The starting design is a 125-residue nanobody (VHH) modelled against a SapC family protein from Colwelliaceae. Residues are numbered sequentially along each chain, not by an antibody scheme. All structures and binding outcomes here are computed predictions, not measurements.

Target sequence: MNIIPLSKHEHREYKVTSNTSFMHKRQFCEVNFSELRHAASNFPIFFIKDEATGQFCSVALFGLSADQNLFSHQDRWRAHYLPNASSEFPLYLLETADNSGKLSVFIDVDSQFVSTEEGQSLFELEGMNSEYLEQTLAQLRHNFEDEVATKEFLLVLLEKNLIKPWQVTLHFKDEKTHNIKGLYTIDELAFEQLSNNDIVELHQKDYLVAISAIIIAKEQMLSLVEIYNEQEDNAIIKINTCYK

Starting nanobody: QVQLVESGGGSVQAGGSLRLSCAASGKTSSIFTVGWFRQAPGKEREGVAALLTYNGRTYYADSVKGRFTVSLDNAKNTVYLQMNSLKPEDTALYYCAAATTFFRGLLNELTYSYWGQGTQVTVSA

Here is the predicted structure of the unmutated complex.
């Protein structure tokens, strides 16, 4: 992995091949506000807290353990929905080293999907952005803007006390257990007890559909277990959930 | 894939210093983030510090900011946690962790795929 700033002078000859195999072994990926109902129809949706900033993001869960993606098999994506984050690869929108908080576009020049030989050119001969690069940069910008919308959504949920820690214990046939920790979800009890004013506010912001989608998507944990048990001899026989 | 081994733990008086080391082996070029976590007796494991390998930027929990410093020696594939001005509440089992993909939760243990066995730090009053 060699992630460096994208430069039209240094990367003039670079090309990118598109392949969903980069999702392989990714246990989860960020999903943003605009895609929540599509993601929820395929995956469990949770929140992850950044302890350094106290900020949350929303994620789709693809696996029950590290480096597991139950939807990526033999270079095929086995779900109906492919998250928007997949269209950014191999580009990254990352903070620069100068602590300014500024973001720049980076590329992994060691990626097997980046070469000078095959794929979509990043730049034209005179150093102008290719159509492919312009589309990819537009997707990066869209995803960044959607991240802002996601932060706003999650701040309202926090203000209304609608986010709570969540964990699950998986019980295997061989009597071993595995705990999934560090996830957060909608506090359904708090959601049921919202005032009329809160419900109207959430409706006016178009947040009620998103909240409901996340609540329902927890049932997709059963889909993950089913897919896991089709592939593994040491089956999961029981799931216990625990709120903080 | 990636193996992590911590060392440098021990006992120290309050106000003292310790330096923890984390030796990485295996596919170390795949490491995007290195983190330090700690677990005090009877408490949940918490993030302490993180370092991004692509730009060297560091992040710290508020409880250790200004006292702890994380650094990386690429030549030795070794990550250090310099712990200064130690307090009794810093007593914990300290873990090194590595992530091979970027996620925003730099101090959230869920984002880390590889873990060491831990090294004990004890700070007496």
């Amino acid at each position: 992995m060699n992630i460096i700033p994208l430069s039209k002078h240094e990367h003039r000859e670079y090309k990118v091949t598109s392949n969903t195999s980069f999702m392989h072994k990714r246990q989860f990926c960020e999903v943003n506000f605009s895609e929540l109902r599509h993601a929820a129809s395929n995956f469990p949706i949770f929140f992850i807290k950044d302890e350094a900033t106290g900020q949350f993001c929303s994620v789709a869960l693809f696996g029950l353990s590290a480096d597991q993606n139950l939807f990526s098999h033999q270079d095929r994506w086995r779900a109906h929905y492919l998250p928007n984050a997949s269209s950014e690869f191999p580009l990254y929108l990352l903070e620069t080293a100068d602590n300014s908080g500024k973001l720049s576009v980076f590329i992994d020049v060691d990626s097997q999907f980046v070469s000078t030989e095959e794929g979509q050119s990043l730049f034209e001969l005179e150093g102008m952005n290719s159509e492919y690069l312009e589309q990819t940069l537009a997707q990066l910008r869209h995803n960044f803007e959607d991240e802002v919308a996601t932060k706003e959504f999650l701040l309202v949920l926090l203000e209304k006390n609608l986010i709570k820690p969540w964990q699950v214990t998986l019980h295997f046939k061989d009597e071993k257990t595995h705990n999934i920790k560090g996830l957060y979800t909608i506090d359904e009890l708090a959601f049921e007890q919202l005032s009329n004013n809160d419900i109207v506010e959430l409706h006016q912001k178009d947040y009620l559909v998103a909240i409901s989608a996340i609540i329902i998507a927890k049932e997709q944990m059963l889909s993950l277990v089913e897919i896991y048990n089709e592939q593994e001899d040491n089956a999961i026989i029981k799931i216990n959930t625990c709120y903080k | 894939q990636v193996q992590l081994v911590e060392s440098g733990g021990g006992s120290v008086q309050a106000g003292g210093s310790l330096r923890l080391s984390c030796a990485a082996s295996g596919k170390t070029s795949s490491i995007f983030t290195v983190g330090w976590f700690r677990q005090a007796p009877g408490k949940e494991r918490e993030g302490v510090a993180a370092l991004l390998t692509y730009n060297g930027r560091t992040y710290y929990a508020d409880s250790v900011k200004g006292r702890f410093t994380v650094s990386l020696d690429n030549a030795k594939n070794t990550v250090y946690l310099q712990m200064n001005s130690l307090k009794p509440e810093d007593t914990a089992l300290y873990y090194c962790a590595a992530a091979t993909t970027f996620f925003r939760g730099l101090l959230n243990e869920l984002t880390y795929s590889y873990w060491g066995q831990g090294t004990q730090v004890t700070v007496s009053a």

CDR3 makes the broadest contact, lying across the target's strand residues F28, E30, I48 and L94 and reaching the loop at E51 and A52. CDR2 meets target L94 through N99 and F106, while CDR1 rests on the target's N-terminus. From the framework, E44 forms a salt bridge with target K181.

The first variant is Y112M, at a CDR3 tyrosine with no steady target contact. The modelled interaction gets much stronger, and this becomes the incumbent, the best design so far. The methionine makes no steady contact either, but the surroundings shift: binder L106 now packs on target I48 and D50, and binder G47 forms a backbone hydrogen bond to target E51. Some contacts of binder R104 and N108 are lost. The benefit is probably indirect, arising from how CDR3 settles.

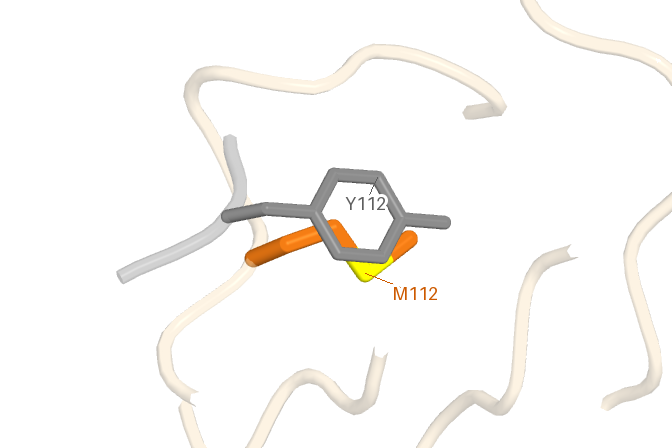
Y112M, with the old side chain gray and the new one orange; target residues, blue in these close-ups, are too distant to appear here. Only one of the repeated predictions is pictured each time, with dashes for its possible hydrogen bonds; a bond that most other predictions lack is treated as absent in the text.

F102Y adds a hydroxyl to a CDR3 ring that packs on target Y92 and L94. It scores level with the incumbent and is not kept. Tyrosine covers the same residues, and its hydroxyl finds no evident partner.

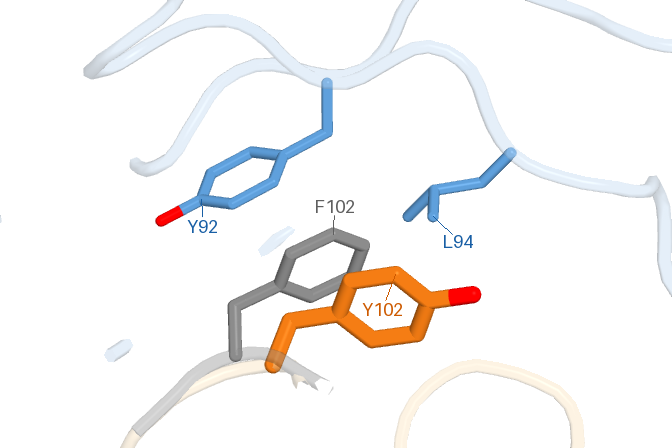
F102Y beside target Y92 and L94.

R57D reverses a charge in CDR2, where arginine forms a salt bridge with target E95 and hydrogen bonds to N99 and the T96 backbone. Predicted binding is about unchanged, so the incumbent stays. Aspartate makes no steady contact. The arginine's polar bonds may be worth little more than the bonds to water they replace.

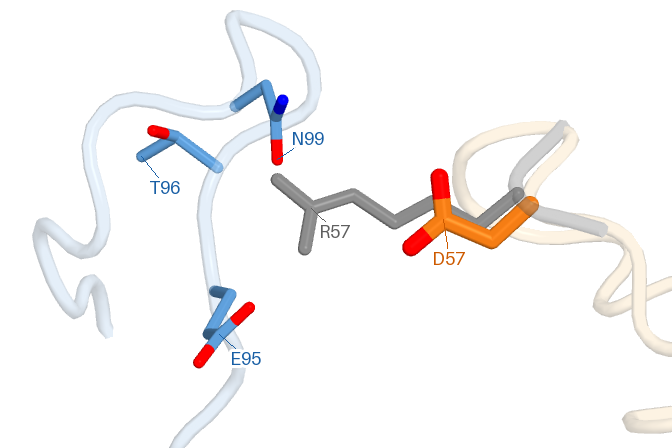
R57D with target E95, T96 and N99.

N55L replaces a CDR2 asparagine resting on target A97. This mutation is predicted to impair binding severely. Leucine packs on target T96 and A97, but neighbouring binder Y54 loses its packing on target F106 and its hydrogen bond to the E95 backbone. The branched hydrophobic side chain may gain its contact by unseating that tyrosine.

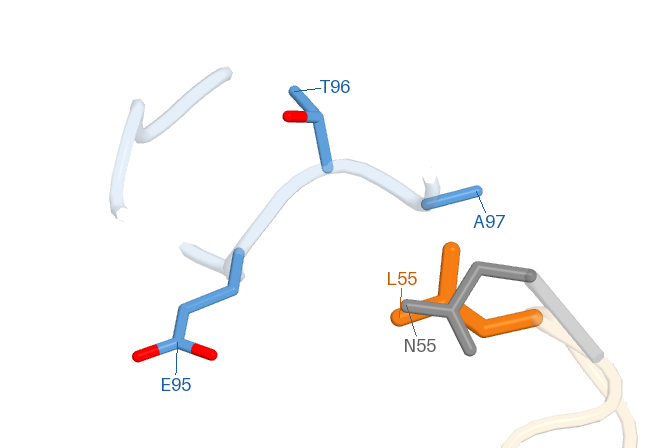
N55L near target E95, T96 and A97.

In CDR1, S29N alters a serine whose backbone hydrogen-bonds to that of target M1. The modelled interaction is essentially as strong as before, and the serine stays. Asparagine keeps the backbone bond and adds a hydrogen bond to target D110, which seems to be worth little at this edge of the site.

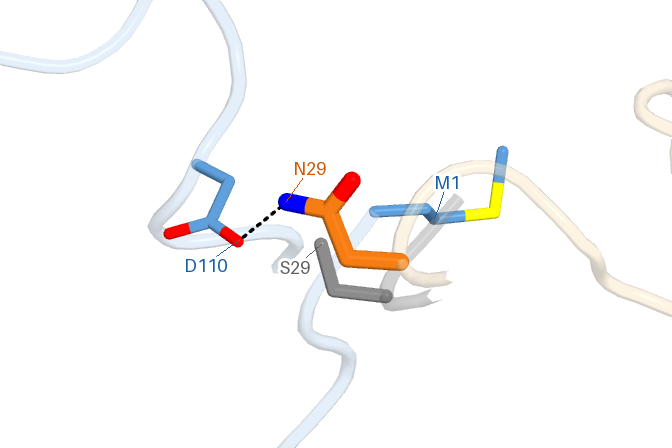
S29N with target M1 and D110.

Y54D exchanges the CDR2 tyrosine that lies against target I3, L94 and F106 and hydrogen-bonds to the E95 backbone. The variant scores far below the incumbent. It has no reliable modelled pose, so its contacts cannot be read. Putting a short, charged side chain in place of a ring on a hydrophobic patch is the likely cause.

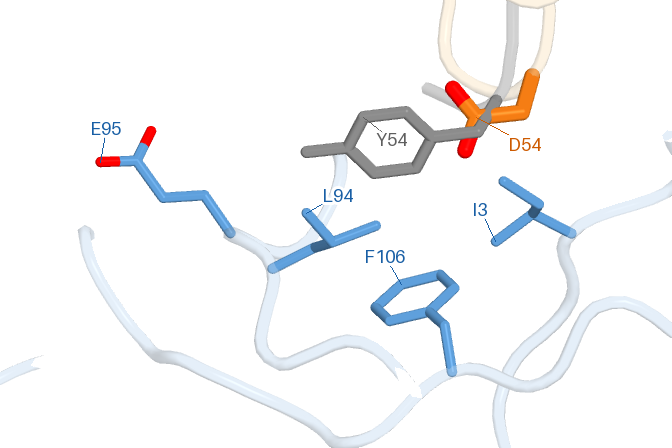
Y54D laid onto the earlier design's pose, with target I3, L94, E95 and F106.

R104L changes a CDR3 arginine that forms a salt bridge with target E147 and a hydrogen bond to the L93 backbone. The modelled interaction gets weaker. Leucine has no steady contact, which suggests that this acidic spot calls for arginine's reach and charge.

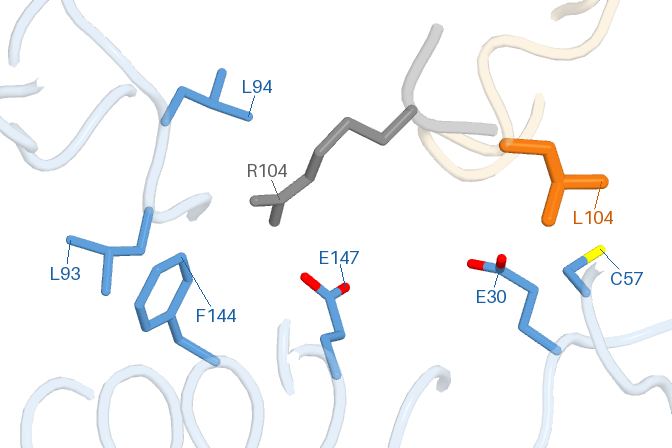
R104L among target residues including E30, L93 and E147.

F102M returns to the phenylalanine on target Y92 and L94. The score barely moves, and phenylalanine is retained. Methionine packs on the same pair, and binder R104 also comes to rest on target L94. With tyrosine tolerated too, the position seems to accept bulky, largely nonpolar side chains with or without a ring.

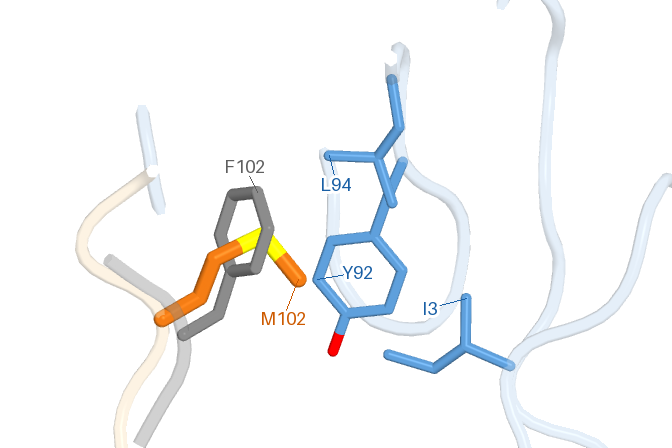
F102M with target I3, Y92 and L94.

L107H replaces a CDR3 leucine that packs on target E51 and A52 while its backbone hydrogen-bonds to D50 and E51. Predicted binding suffers badly. Histidine preserves the backbone bonds and the A52 contact but no longer packs on E51. A flat, polar ring may fit this loop poorly, though the contact change is small for so large a drop.

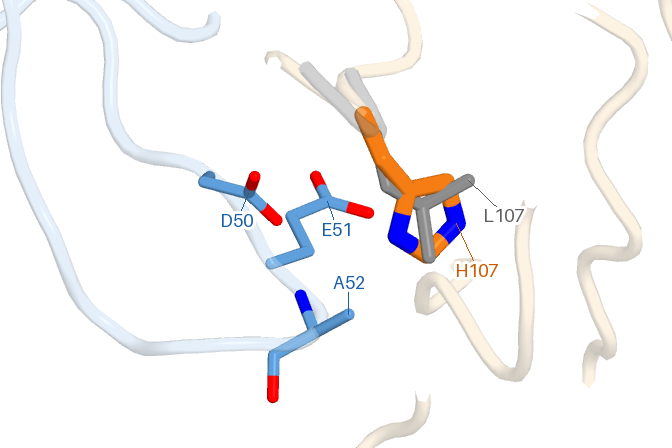
L107H against target D50, E51 and A52.

F103Y adds a hydroxyl to the CDR3 phenylalanine lying on target F28 and E30. It scores above the incumbent and takes its place, carrying Y112M along. Tyrosine stays on F28, trades E30 for R26 and hydrogen-bonds to the Q27 backbone. Binder F102 gains contacts with target I3 and R26, while binder Y54 gives up its bond to target E95. The site appears to suit a ring with a polar tip.

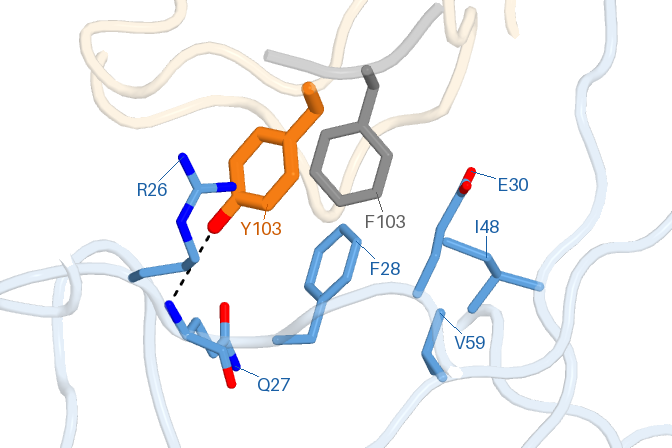
F103Y with target residues including R26, Q27, F28 and E30.

S29W puts a large ring on the CDR1 serine, which now only grazes target M1. The modelled interaction weakens. Tryptophan shows a backbone hydrogen bond to M1 but no packing. Since asparagine was tolerated, bulk may be the problem, although the contacts do not establish it.

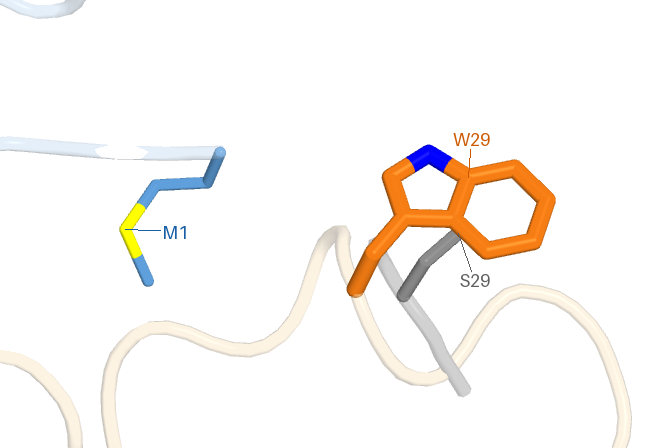
S29W beside target M1.

T100Y enlarges a CDR3 threonine that brushes target D67. It scores below the incumbent. Tyrosine finds no steady partner, and binder F32, E44 and F102 lose contacts with target M1, K181 and I3, respectively. Such scattered losses suggest that the ring shifts how the nanobody sits, despite gains at binder Y54 and R104.

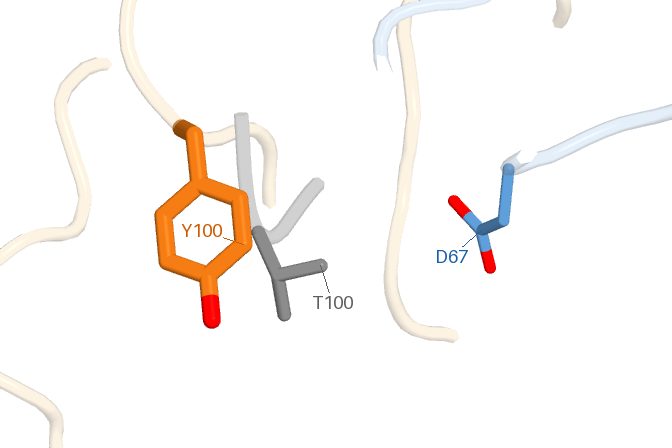
T100Y near target D67.

L106Q makes a polar residue of the CDR3 leucine packed on target F28, I48 and D50. The mutation is predicted to impair binding. Glutamine shows only a backbone hydrogen bond to D50, and binder Y54 and F102 both leave target I3. An amide is probably a poor cover for the nonpolar surface of F28 and I48.

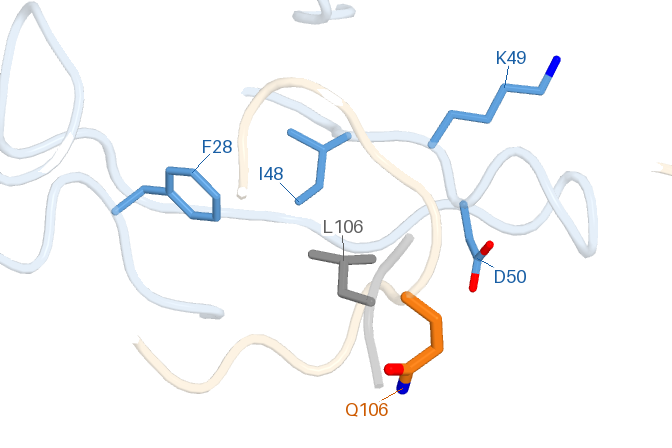
L106Q with target F28, I48, K49 and D50.

L107R places a positive charge at the leucine that rests on target E51 and A52 and bonds through its backbone to D50 and E51. The modelled interaction gets much weaker. Arginine forms a salt bridge with D50, but loses the backbone bond to it and the packing on E51 and A52. Both replacements here lose the E51 packing, so leucine's nonpolar fit seems to matter more than matching the loop's charge.

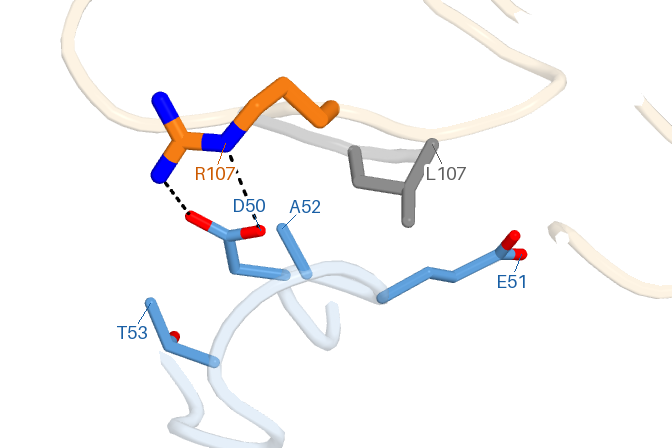
L107R with target D50, E51, A52 and T53.

G105V adds a side chain to a CDR3 glycine that only skims target D50. It is predicted to improve binding and joins Y112M/F103Y in the new incumbent. Valine packs on target I48, D50 and C57, and the backbones of binder R104 and V105 hydrogen-bond to target E30. Binder Y54 regains its bond to target E95, while Y103 loses its bond to target Q27. Valine probably fills space that glycine left empty and may also steady the loop.

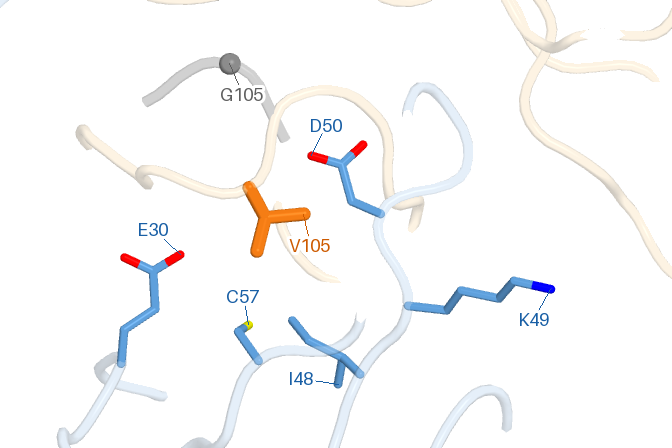
G105V, with the old binder laid onto the new pose, among target E30, I48, K49, D50 and C57.

Y59I replaces a CDR2 tyrosine in only marginal contact with target A52 and E95. The variant falls below the incumbent in score. Isoleucine packs on A52, but binder R104 loses a salt bridge with target E88, and binder F102 and L106 lose contacts with target R26 and D50. The tyrosine may help position CDR3, though gains elsewhere make that reading uncertain.

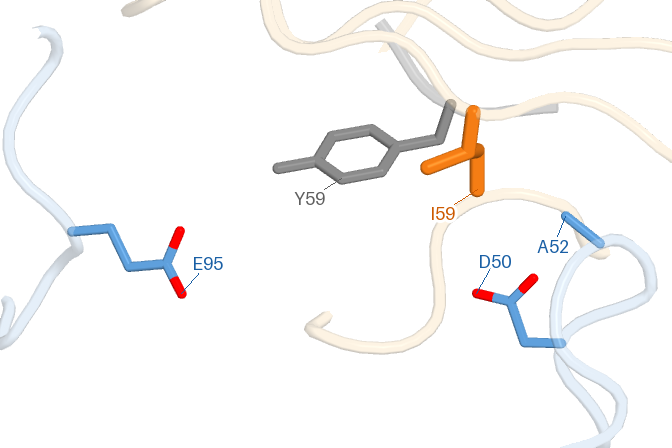
Y59I near target D50, A52 and E95.

T53L changes a CDR2 threonine with no steady target contact. Predicted binding stays about the same, and the mutation is not kept. Leucine likewise makes no steady contact, and the only gain is binder R104 packing on target E147.

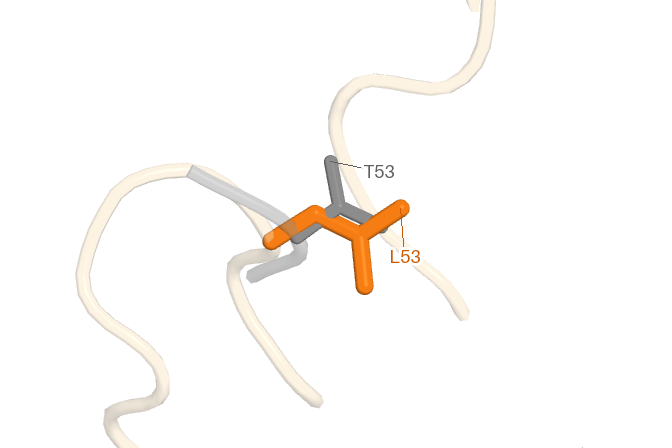
T53L, with no target residue close enough to be drawn.

The best design overall is Y112M/F103Y/G105V. It scores far above the start, and its interface is modelled with confidence.

Final nanobody: QVQLVESGGGSVQAGGSLRLSCAASGKTSSIFTVGWFRQAPGKEREGVAALLTYNGRTYYADSVKGRFTVSLDNAKNTVYLQMNSLKPEDTALYYCAAATTFYRVLLNELTMSYWGQGTQVTVSA

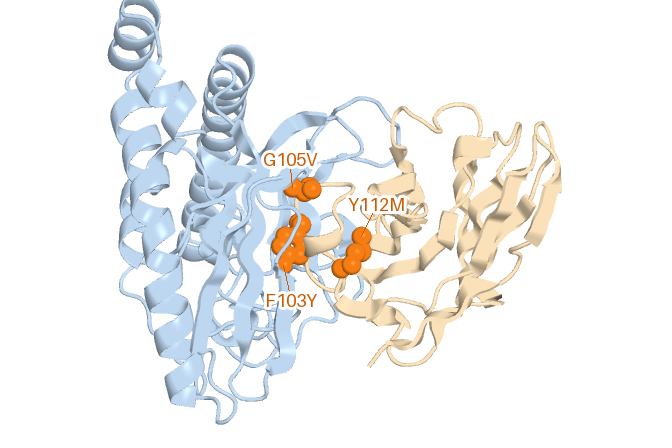
The final complex, with the target pale blue, the binder pale orange and the side chains that differ from the start as orange spheres.

Against this target, the predictions favor a closely fitted CDR3 supported by an aromatic residue in CDR2. Binder Y54 covers the hydrophobic patch of target I3, L94 and F106, and its neighbour 55 does better as asparagine than leucine. In CDR3, the preferred residues are a bulky, largely nonpolar side chain at 102 for target Y92 and L94, tyrosine at 103 on target F28, and arginine at 104 for target E88 and E147. Valine at 105 and leucines at 106 and 107 then line the stretch around target I48 to A52, with backbone hydrogen bonds meeting the acidic E30, D50 and E51. Methionine is preferred over tyrosine at 112, although it has no steady contact.

The predictions argue against aspartate at binder position 54, polar or charged replacements at 106 and 107, large rings at 29 and 100, and isoleucine at 59. Positions 53 and 57 tolerate the mutations tried. A new salt bridge or hydrogen bond is no assurance of better predicted binding, especially when it costs nonpolar packing.